# Tuning a minibinder against an N-acetyltransferase

The target is an N-acetyltransferase, or possibly one domain of it. Its site combines a strand near the N-terminus, the loop leading into that strand, and neighboring helices.

Target sequence: MMGDRDAVVVRQIVELPDQLDQLLLEAEAEGFEMISVLQDEWRSGANRFERPGEILALATIDGEVAGIGGTTQDFMDSGWLRMRRFYVRPAYRRLGVGRQIALFVLEHAKAFDRPIVLYTAGPEAEAFWPTIGFIPIERDNTTHIFRGKQ

Starting 68-residue minibinder: MSKEDDEVEMITYTFRDEETGEIDFEGFIFSNKALGLPIKLIIFKNGKIKTKKVKSIEEAEEILEKLR

A model of the two together, with the target as the first chain:
């Protein structure tokens, strides 16, 4: 039977794209600060996703930016990594974009054999992360962890 | 933009049952040239994950087509 190919492409970026301004406007309209913080830290040099295990990823559909996300060094434990800066544009939600960015970032981070943590809320996000190997954990500013069993 | 900004990328395929519209399986082709890692094909089907190392994106796509 015929299947549908997903045209979503996720790739590492090493410079902020021109389209970040669109993500910024949309995120601010929803009351989210992760894109403005990403931009500020990039411009100042505080975080350009250059440390071992860090990566910033961009998702596109037919050349259109759909979402962004990455890993940073964990602010609570510098030996750990943290999933940070995830945002999917409203027009591209419920198409699996966020899941694909997260899987991409996780596959990159696995090569570094460090615990990977995140903080999330809401039933949809809490149902998602275990599907790619995260488990709940009791820790300040943290809800889930991936310990690199692979 | 840095040169080689596509050194780490992933392509996603979703295969659906034509009669029900439900996902039959998903394929993820992960390429990490920045770390010199083999290309990985990751297949999600029936709640199970299988991972294969492949020589090229084309090989991964051929494997997925055969699962269809």
């Amino acid at each position: 039977m015929m299947g549908d190919r997903d045209a979503v492409v996720v790739r590492q970026i090493v410079e902020l794209p021109d389209q970040l301004d669109q993500l910024l406007l949309e995120a601010e309209a929803e009351g989210f600060e992760m894109i403005s913080v990403l931009q500020d830290e990039w411009r100042s040099g505080a975080n350009r996703f250059e440390r071992p295990g860090e990566i910033l990823a961009l998702a596109t559909i037919d050349g259109e930016v759909a979402g962004i996300g990455g890993t940073t060094q964990d602010f609570m434990d510098s030996g750990w990594l943290r999933m940070r800066r995830f945002y999917v544009r409203p027009a591209y939600r419920r198409l699996g974009v966020g899941r694909q960015i997260a899987l991409f970032v996780l596959e990159h981070a696995k090569a570094f054999d460090r615990p990977i943590v995140l903080y999330t809320a809401g039933p949809e996000a809490e149902a998602f992360w275990p599907t790619i190997g995260f488990i709940p954990i009791e820790r300040d500013n943290t809800t889930h962890i991936f310990r690199g069993k692979q | 933009m840095s040169k080689e900004d596509d050194e780490v990328e992933m392509i996603t395929y979703t295969f659906r049952d034509e009669e029900t519209g439900e996902i039959d399986f998903e394929g993820f082709i992960f390429s990490n040239k920045a770390l010199g890692l083999p290309i990985k094909l990751i297949i999600f089907k029936n709640g199970k994950i299988k991972t294969k190392k492949v020589k090229s994106i084309e090989e991964a796509e051929e494997i997925l087509e055969k699962l269809r």

At the start, the binder's first strand pairs with the target through backbone hydrogen bonds, while its second and third strands face a target helix. All structures and binding outcomes here come from computation rather than measurement.

## 1. L35V

Is the L35V candidate predicted to bind more tightly than the starting design? No, predicted binding is weaker. Binder loop residue Leu35 rests against target Phe112, and the shorter valine may not reach that ring, though the candidate cannot be placed reliably. The start remains the running best.

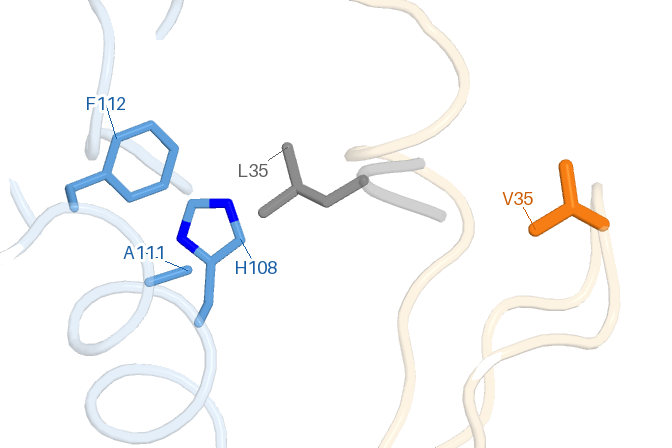
L35V laid onto the earlier pose, with the old side chain gray, the new one orange, and target His108, Ala111 and Phe112 blue. These views use one predicted model apiece and draw its polar contacts as dashes; the discussion ignores those that don't recur across predictions.

## 2. L35I

Is L35I a help, a hindrance, or neither? It is a predicted hindrance and is dropped. Again, no dependable bound arrangement emerges. Since isoleucine matches leucine in size, the branching near the backbone that it shares with valine may be what suits target Phe112 poorly.

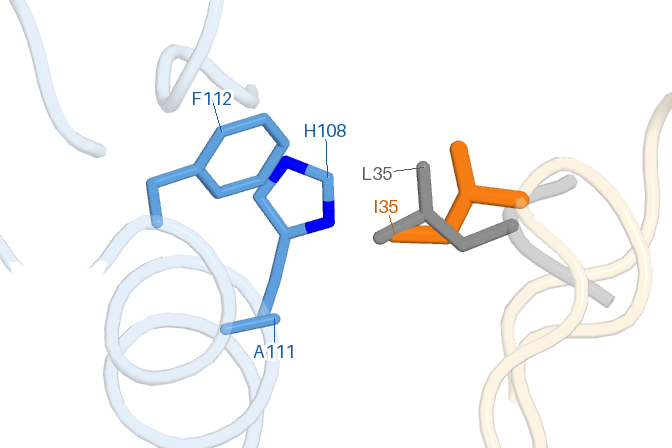
L35I with target His108, Ala111 and Phe112.

## 3. L37F and R68I

Is the candidate with L37F and R68I predicted to be the better binder? No, it is predicted far worse. In the binder's loops, Leu37 grazes target Ala111 and Arg68 lies against target Met1. A bulky ring or a lost charge could be responsible, but the new contacts are uncertain. Neither substitution is kept.

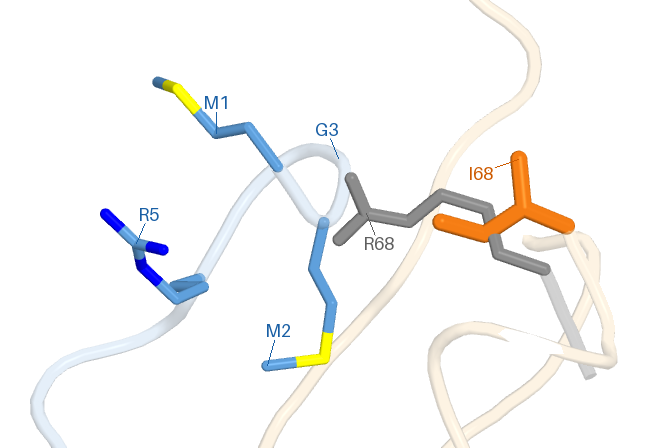
R68I with target Met1, Met2, Gly3 and Arg5.

## 4. D6E

Does D6E make a better binder than the running best? No, they are predicted to be on par, so Asp6 stays. This binder loop residue only brushes target Arg11, and glutamate makes no lasting contact, suggesting that a longer acid adds little here.

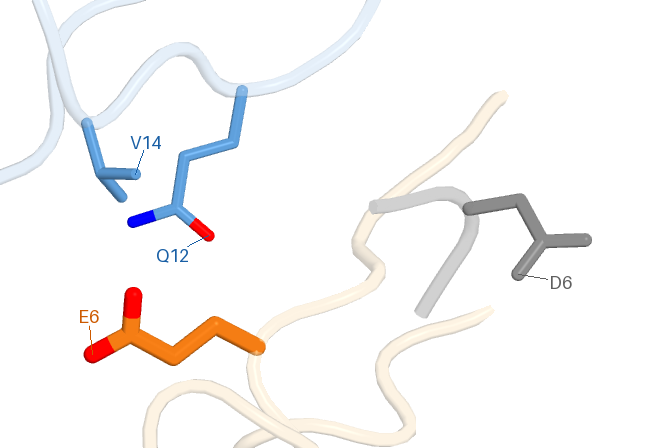
D6E, with the old binder laid onto the new pose, near target Gln12 and Val14.

## 5. Y13N, R16V and E18I

Do Y13N, R16V and E18I give a stronger binder or a weaker one? A weaker one, by prediction, and the set is discarded. Binder Tyr13 leans on target Arg5, while binder Glu18 and, faintly, Arg16 meet target Met2. The substitutions may loosen the hold on this target loop, but the candidate's position is unresolved.

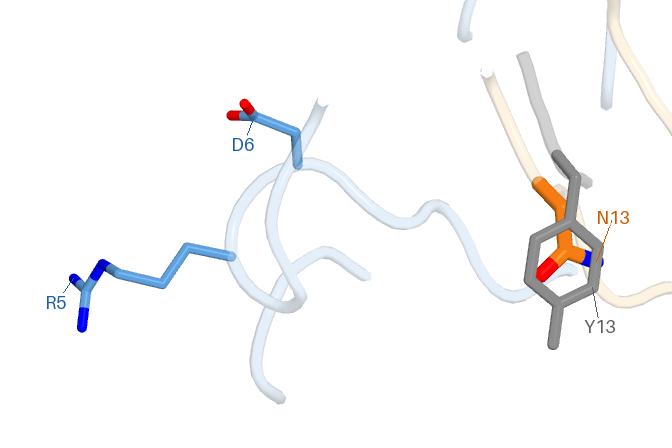
Y13N with target Arg5 and Asp6.

## 6. M1F, F15R and E26Q

What is the binding outcome of M1F, F15R and E26Q? A predicted reduction, leaving the running best unchanged. Binder Met1 has no regular partner, Phe15 sits against target Gly3, and Glu26 forms a salt bridge with target Arg99. Glutamine cannot keep that charge pairing, but with three substitutions and no trustworthy placement, the cause stays open.

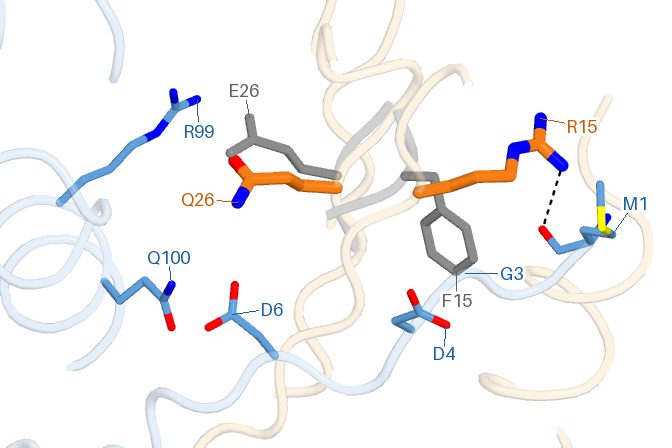
F15R and E26Q with target Gly3, Asp4, Arg99 and Gln100.

## 7. F30R

Does the F30R candidate bind more tightly than the running best? No, computed binding is far weaker, and Phe30 stays. From the binder's second strand, its ring covers target Phe104, Glu107 and His108. The arginine version finds no convincing fit, probably because a flexible, charged chain replaces that broad aromatic surface poorly, even with a glutamate nearby.

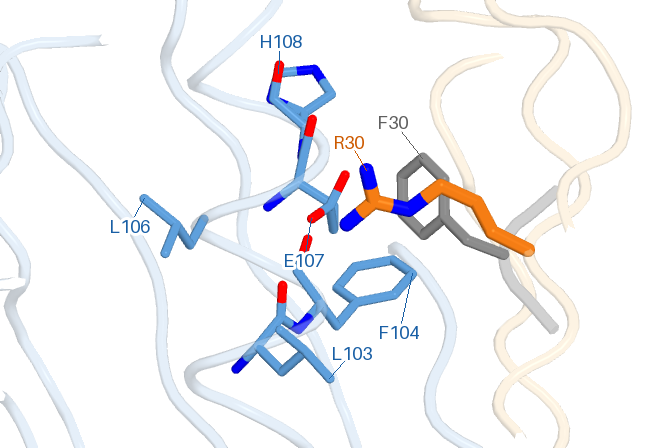
F30R laid onto the earlier pose, with target Phe104, Glu107 and His108.

## 8. L37I

Does L37I help binding, hinder it, or neither? It is predicted to hinder and is set aside. Binder Leu37 only skims target Ala111, and the candidate's placement is uncertain, so the contacts do not explain the loss.

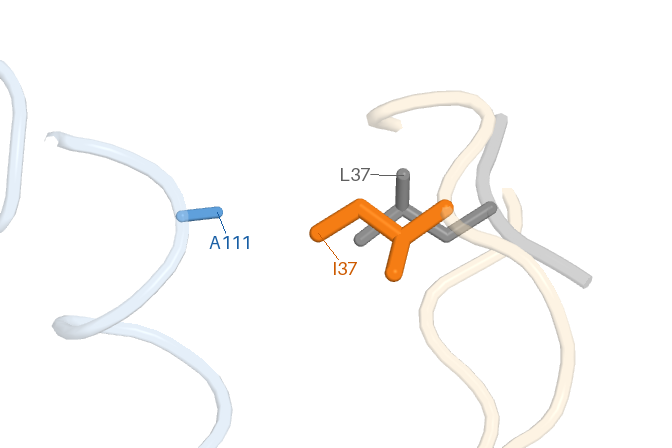
L37I with target Ala111.

## 9. E9D, M10E and F44A

Are E9D, M10E and F44A predicted to give the better binder? No, a far worse one, and none is retained. Binder Met10 hydrogen-bonds to the backbone of target Val10 and nestles against Gln100, Leu103 and Phe104, whereas binder Glu9 and Phe44 make only light contacts. Burying a charge in that largely nonpolar patch is a plausible cause, although M10E is not isolated and the new contacts are unknown.

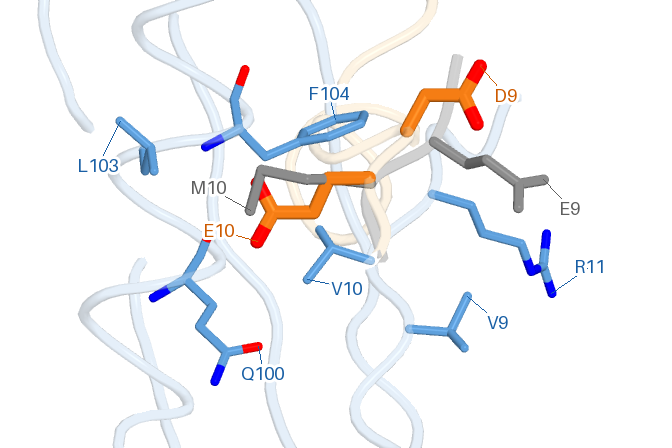
M10E and E9D laid onto the earlier pose, with target Val10, Arg11, Gln100, Leu103 and Phe104.

## 10. I42K

Is the I42K version a better binder than the running best? No, it is expected to be poorer, so Ile42 remains. This third-strand binder residue presses against target Glu107. Lysine might seem a natural partner, yet no reliable complex results. Binder Lys40 already pairs with that glutamate, so another positive charge may offer less than nonpolar packing.

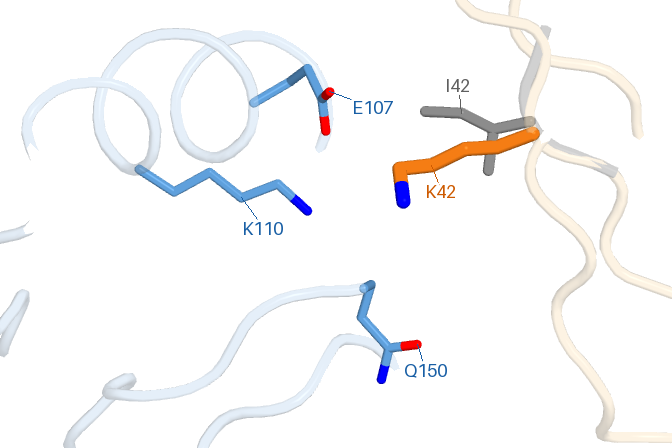
I42K with target Glu107, Lys110 and Gln150.

## 11. E9L, T12V and Y13R

Which describes the candidate with E9L, T12V and Y13R, stronger or weaker? Much stronger in predicted binding, and it becomes the running best.

All three lie in the binder's first strand. Leu9 settles against target Arg11, which Glu9 only grazed. Val12 loses threonine's hydrogen bond to target Gln100 but stays against it, and its backbone partner shifts from target Asp6 to Val8. Arg13 trades tyrosine's contact with target Arg5 for a salt bridge to Asp4. Binder Met10 gains packing with target Val10, while binder Thr14 loses its backbone bond to target Asp4 and Phe15 leaves target Gly3. Closer pairing with the target strand may outweigh those loop contacts, though no single substitution can take the credit.

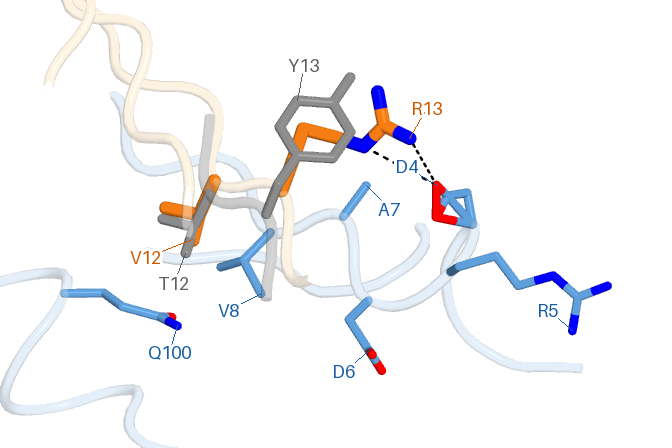
T12V and Y13R with target Asp4, Arg5, Asp6, Val8 and Gln100.

## 12. F44L and K52I

What do F44L and K52I do to binding? They bring a predicted improvement, and both carry forward. In the running best, third-strand Phe44 rests on target Leu103, whereas leucine only brushes target Arg99 and Thr131. Binder position 52, in the fourth strand, has no stable target contact before or after. These contacts leave the gain unexplained.

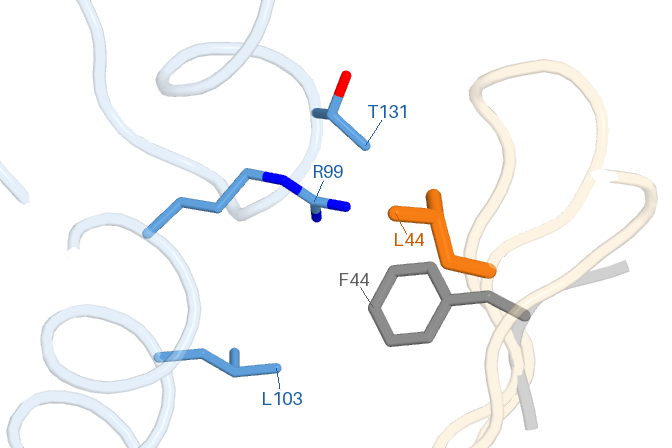
F44L with target Arg99, Leu103 and Thr131.

## 13. V12I and T14Q

Does the candidate with V12I and T14Q bind more tightly? No, modelled binding is much weaker, and it is dropped. Binder Ile12 keeps valine's contacts with target Val8 and Gln100. Gln14 adds glancing contacts, including target Gln100, where Thr14 had no steady partner. However, binder Met10 loses its packing against target Val10 and Gln100, which suggests that the larger side chains disturb its fit.

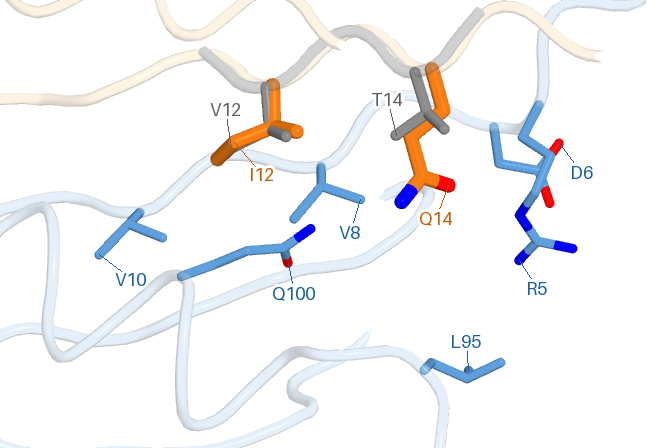
V12I and T14Q with target Arg5, Val8, Val10, Leu95 and Gln100.

## 14. A34K

What is the verdict on A34K: help, hindrance, or neither? A predicted help, and it joins the running best. Binder loop residue Ala34 has no consistent target contact, while the longer lysine just reaches target Gln12. Binder Val8 also regains its starting contact with target Ile55, so the benefit may be partly indirect.

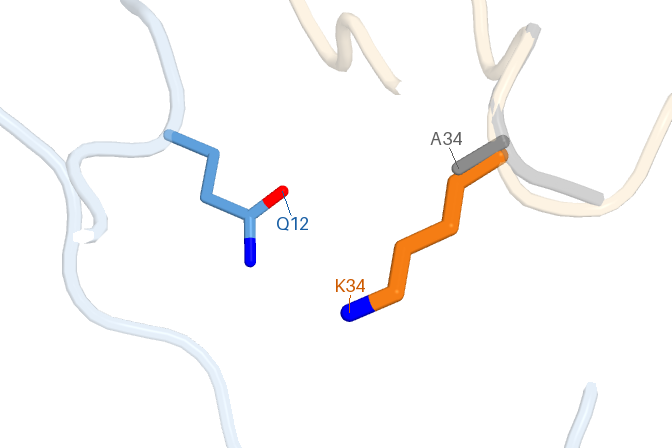
A34K with target Gln12.

## 15. K34Y and I49K

Is the candidate with K34Y and I49K predicted to bind better? No, far worse, and neither is adopted. Binder position 34 moves from target Gln12 to lie against His108, and Lys49 gives up isoleucine's light touch on target Thr131 and Ile132.

Binder Asn32 gains a hydrogen bond to target His108, and Arg13 meets target Ala7. Yet binder Val8, Met10 and Phe30 lose packing with target Ile55, Leu103 and His108, respectively. These central losses may outweigh the additions.

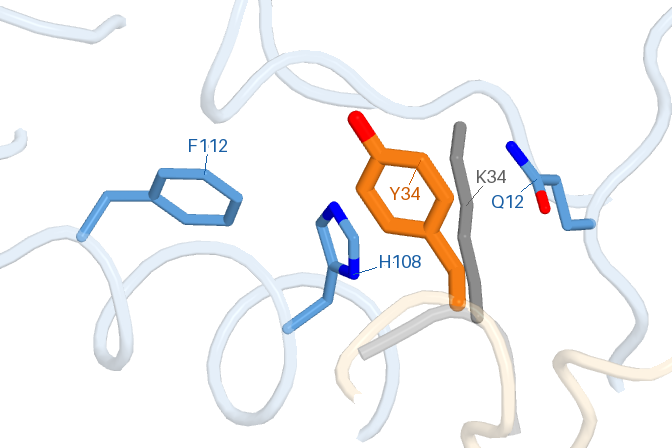
K34Y with target Gln12, His108 and Phe112.

## 16. L9M, E26R and K34L

Do L9M, E26R and K34L make a better binder? No, predicted binding is on par, and the running best stands. Binder Met9 lies against target Arg11 as leucine did. Arg26 replaces the salt bridge to target Arg99 with a hydrogen bond to the Leu95 backbone. Binder Leu34 skims target Gln12 and now His108, which also gains contacts from binder Asn32 and Leu35. Gains and losses may cancel.

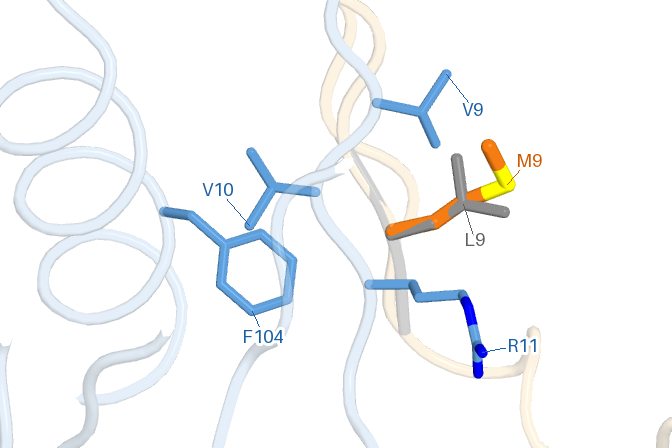
L9M with target Val9, Val10, Arg11 and Phe104.

## 17. F15A

Is the F15A candidate a stronger binder or a weaker one? It is computed to be weaker, so Phe15 stays. This first-strand binder residue only grazes target Asp4, and alanine loses even that. So faint a contact hardly explains the result; the ring may instead support the binder's own fold.

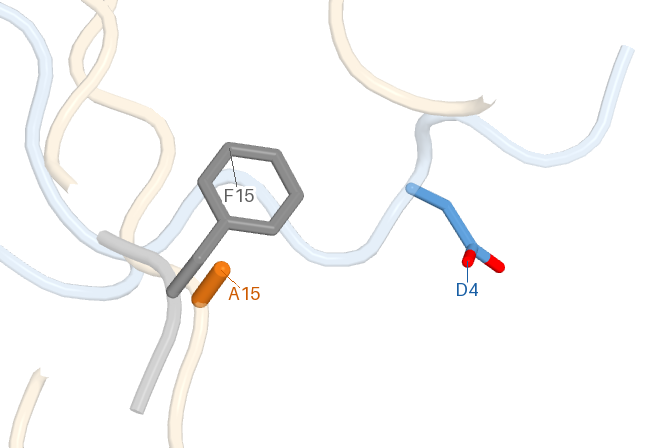
F15A with target Asp4.

## What this target wants from a binder

The overall best is candidate 14, carrying E9L, T12V, Y13R, A34K, F44L and K52I. It is predicted to bind far better than the start, with a confidently modelled interface.

Final sequence: MSKEDDEVLMIVRTFRDEETGEIDFEGFIFSNKKLGLPIKLIILKNGKIKTIKVKSIEEAEEILEKLR

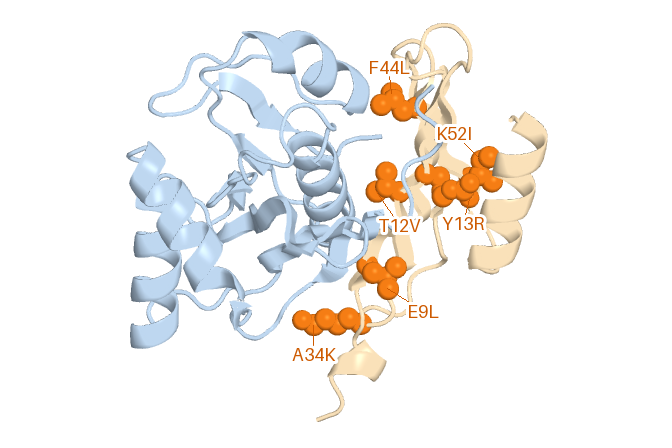
The final complex, with the target pale blue, the binder pale orange, and side chains that differ from the start as orange spheres.

The predictions favor a nonpolar first strand in which binder Val8, Met10 and Val12 pair with the backbone of target Gln12, Val10 and Val8, and Leu9 lies against target Arg11. Along the target helix, they favor binder Met10 and Phe28 over Leu103, aromatic Phe30 over Phe104, Ile42 beside Glu107, and Leu35 against Phe112.

Salt bridges border this core, joining binder Glu7, Glu26, Lys40 and Arg68 to target Arg11, Arg99, Glu107 and Asp4, respectively. Some appear exchangeable: the bridge from binder Arg13 is absent in the final complex, and a candidate without Glu26 holds level. Lysine is favored over alanine at binder position 34.

The predictions disfavor arginine at binder position 30, lysine at 42, branching near the backbone at 35 or 37, and alanine at 15. With less certainty, because the substitutions come in groups, they also disfavor an acid at 10, extra bulk at 12 and 14, and new peripheral contacts that cost central packing.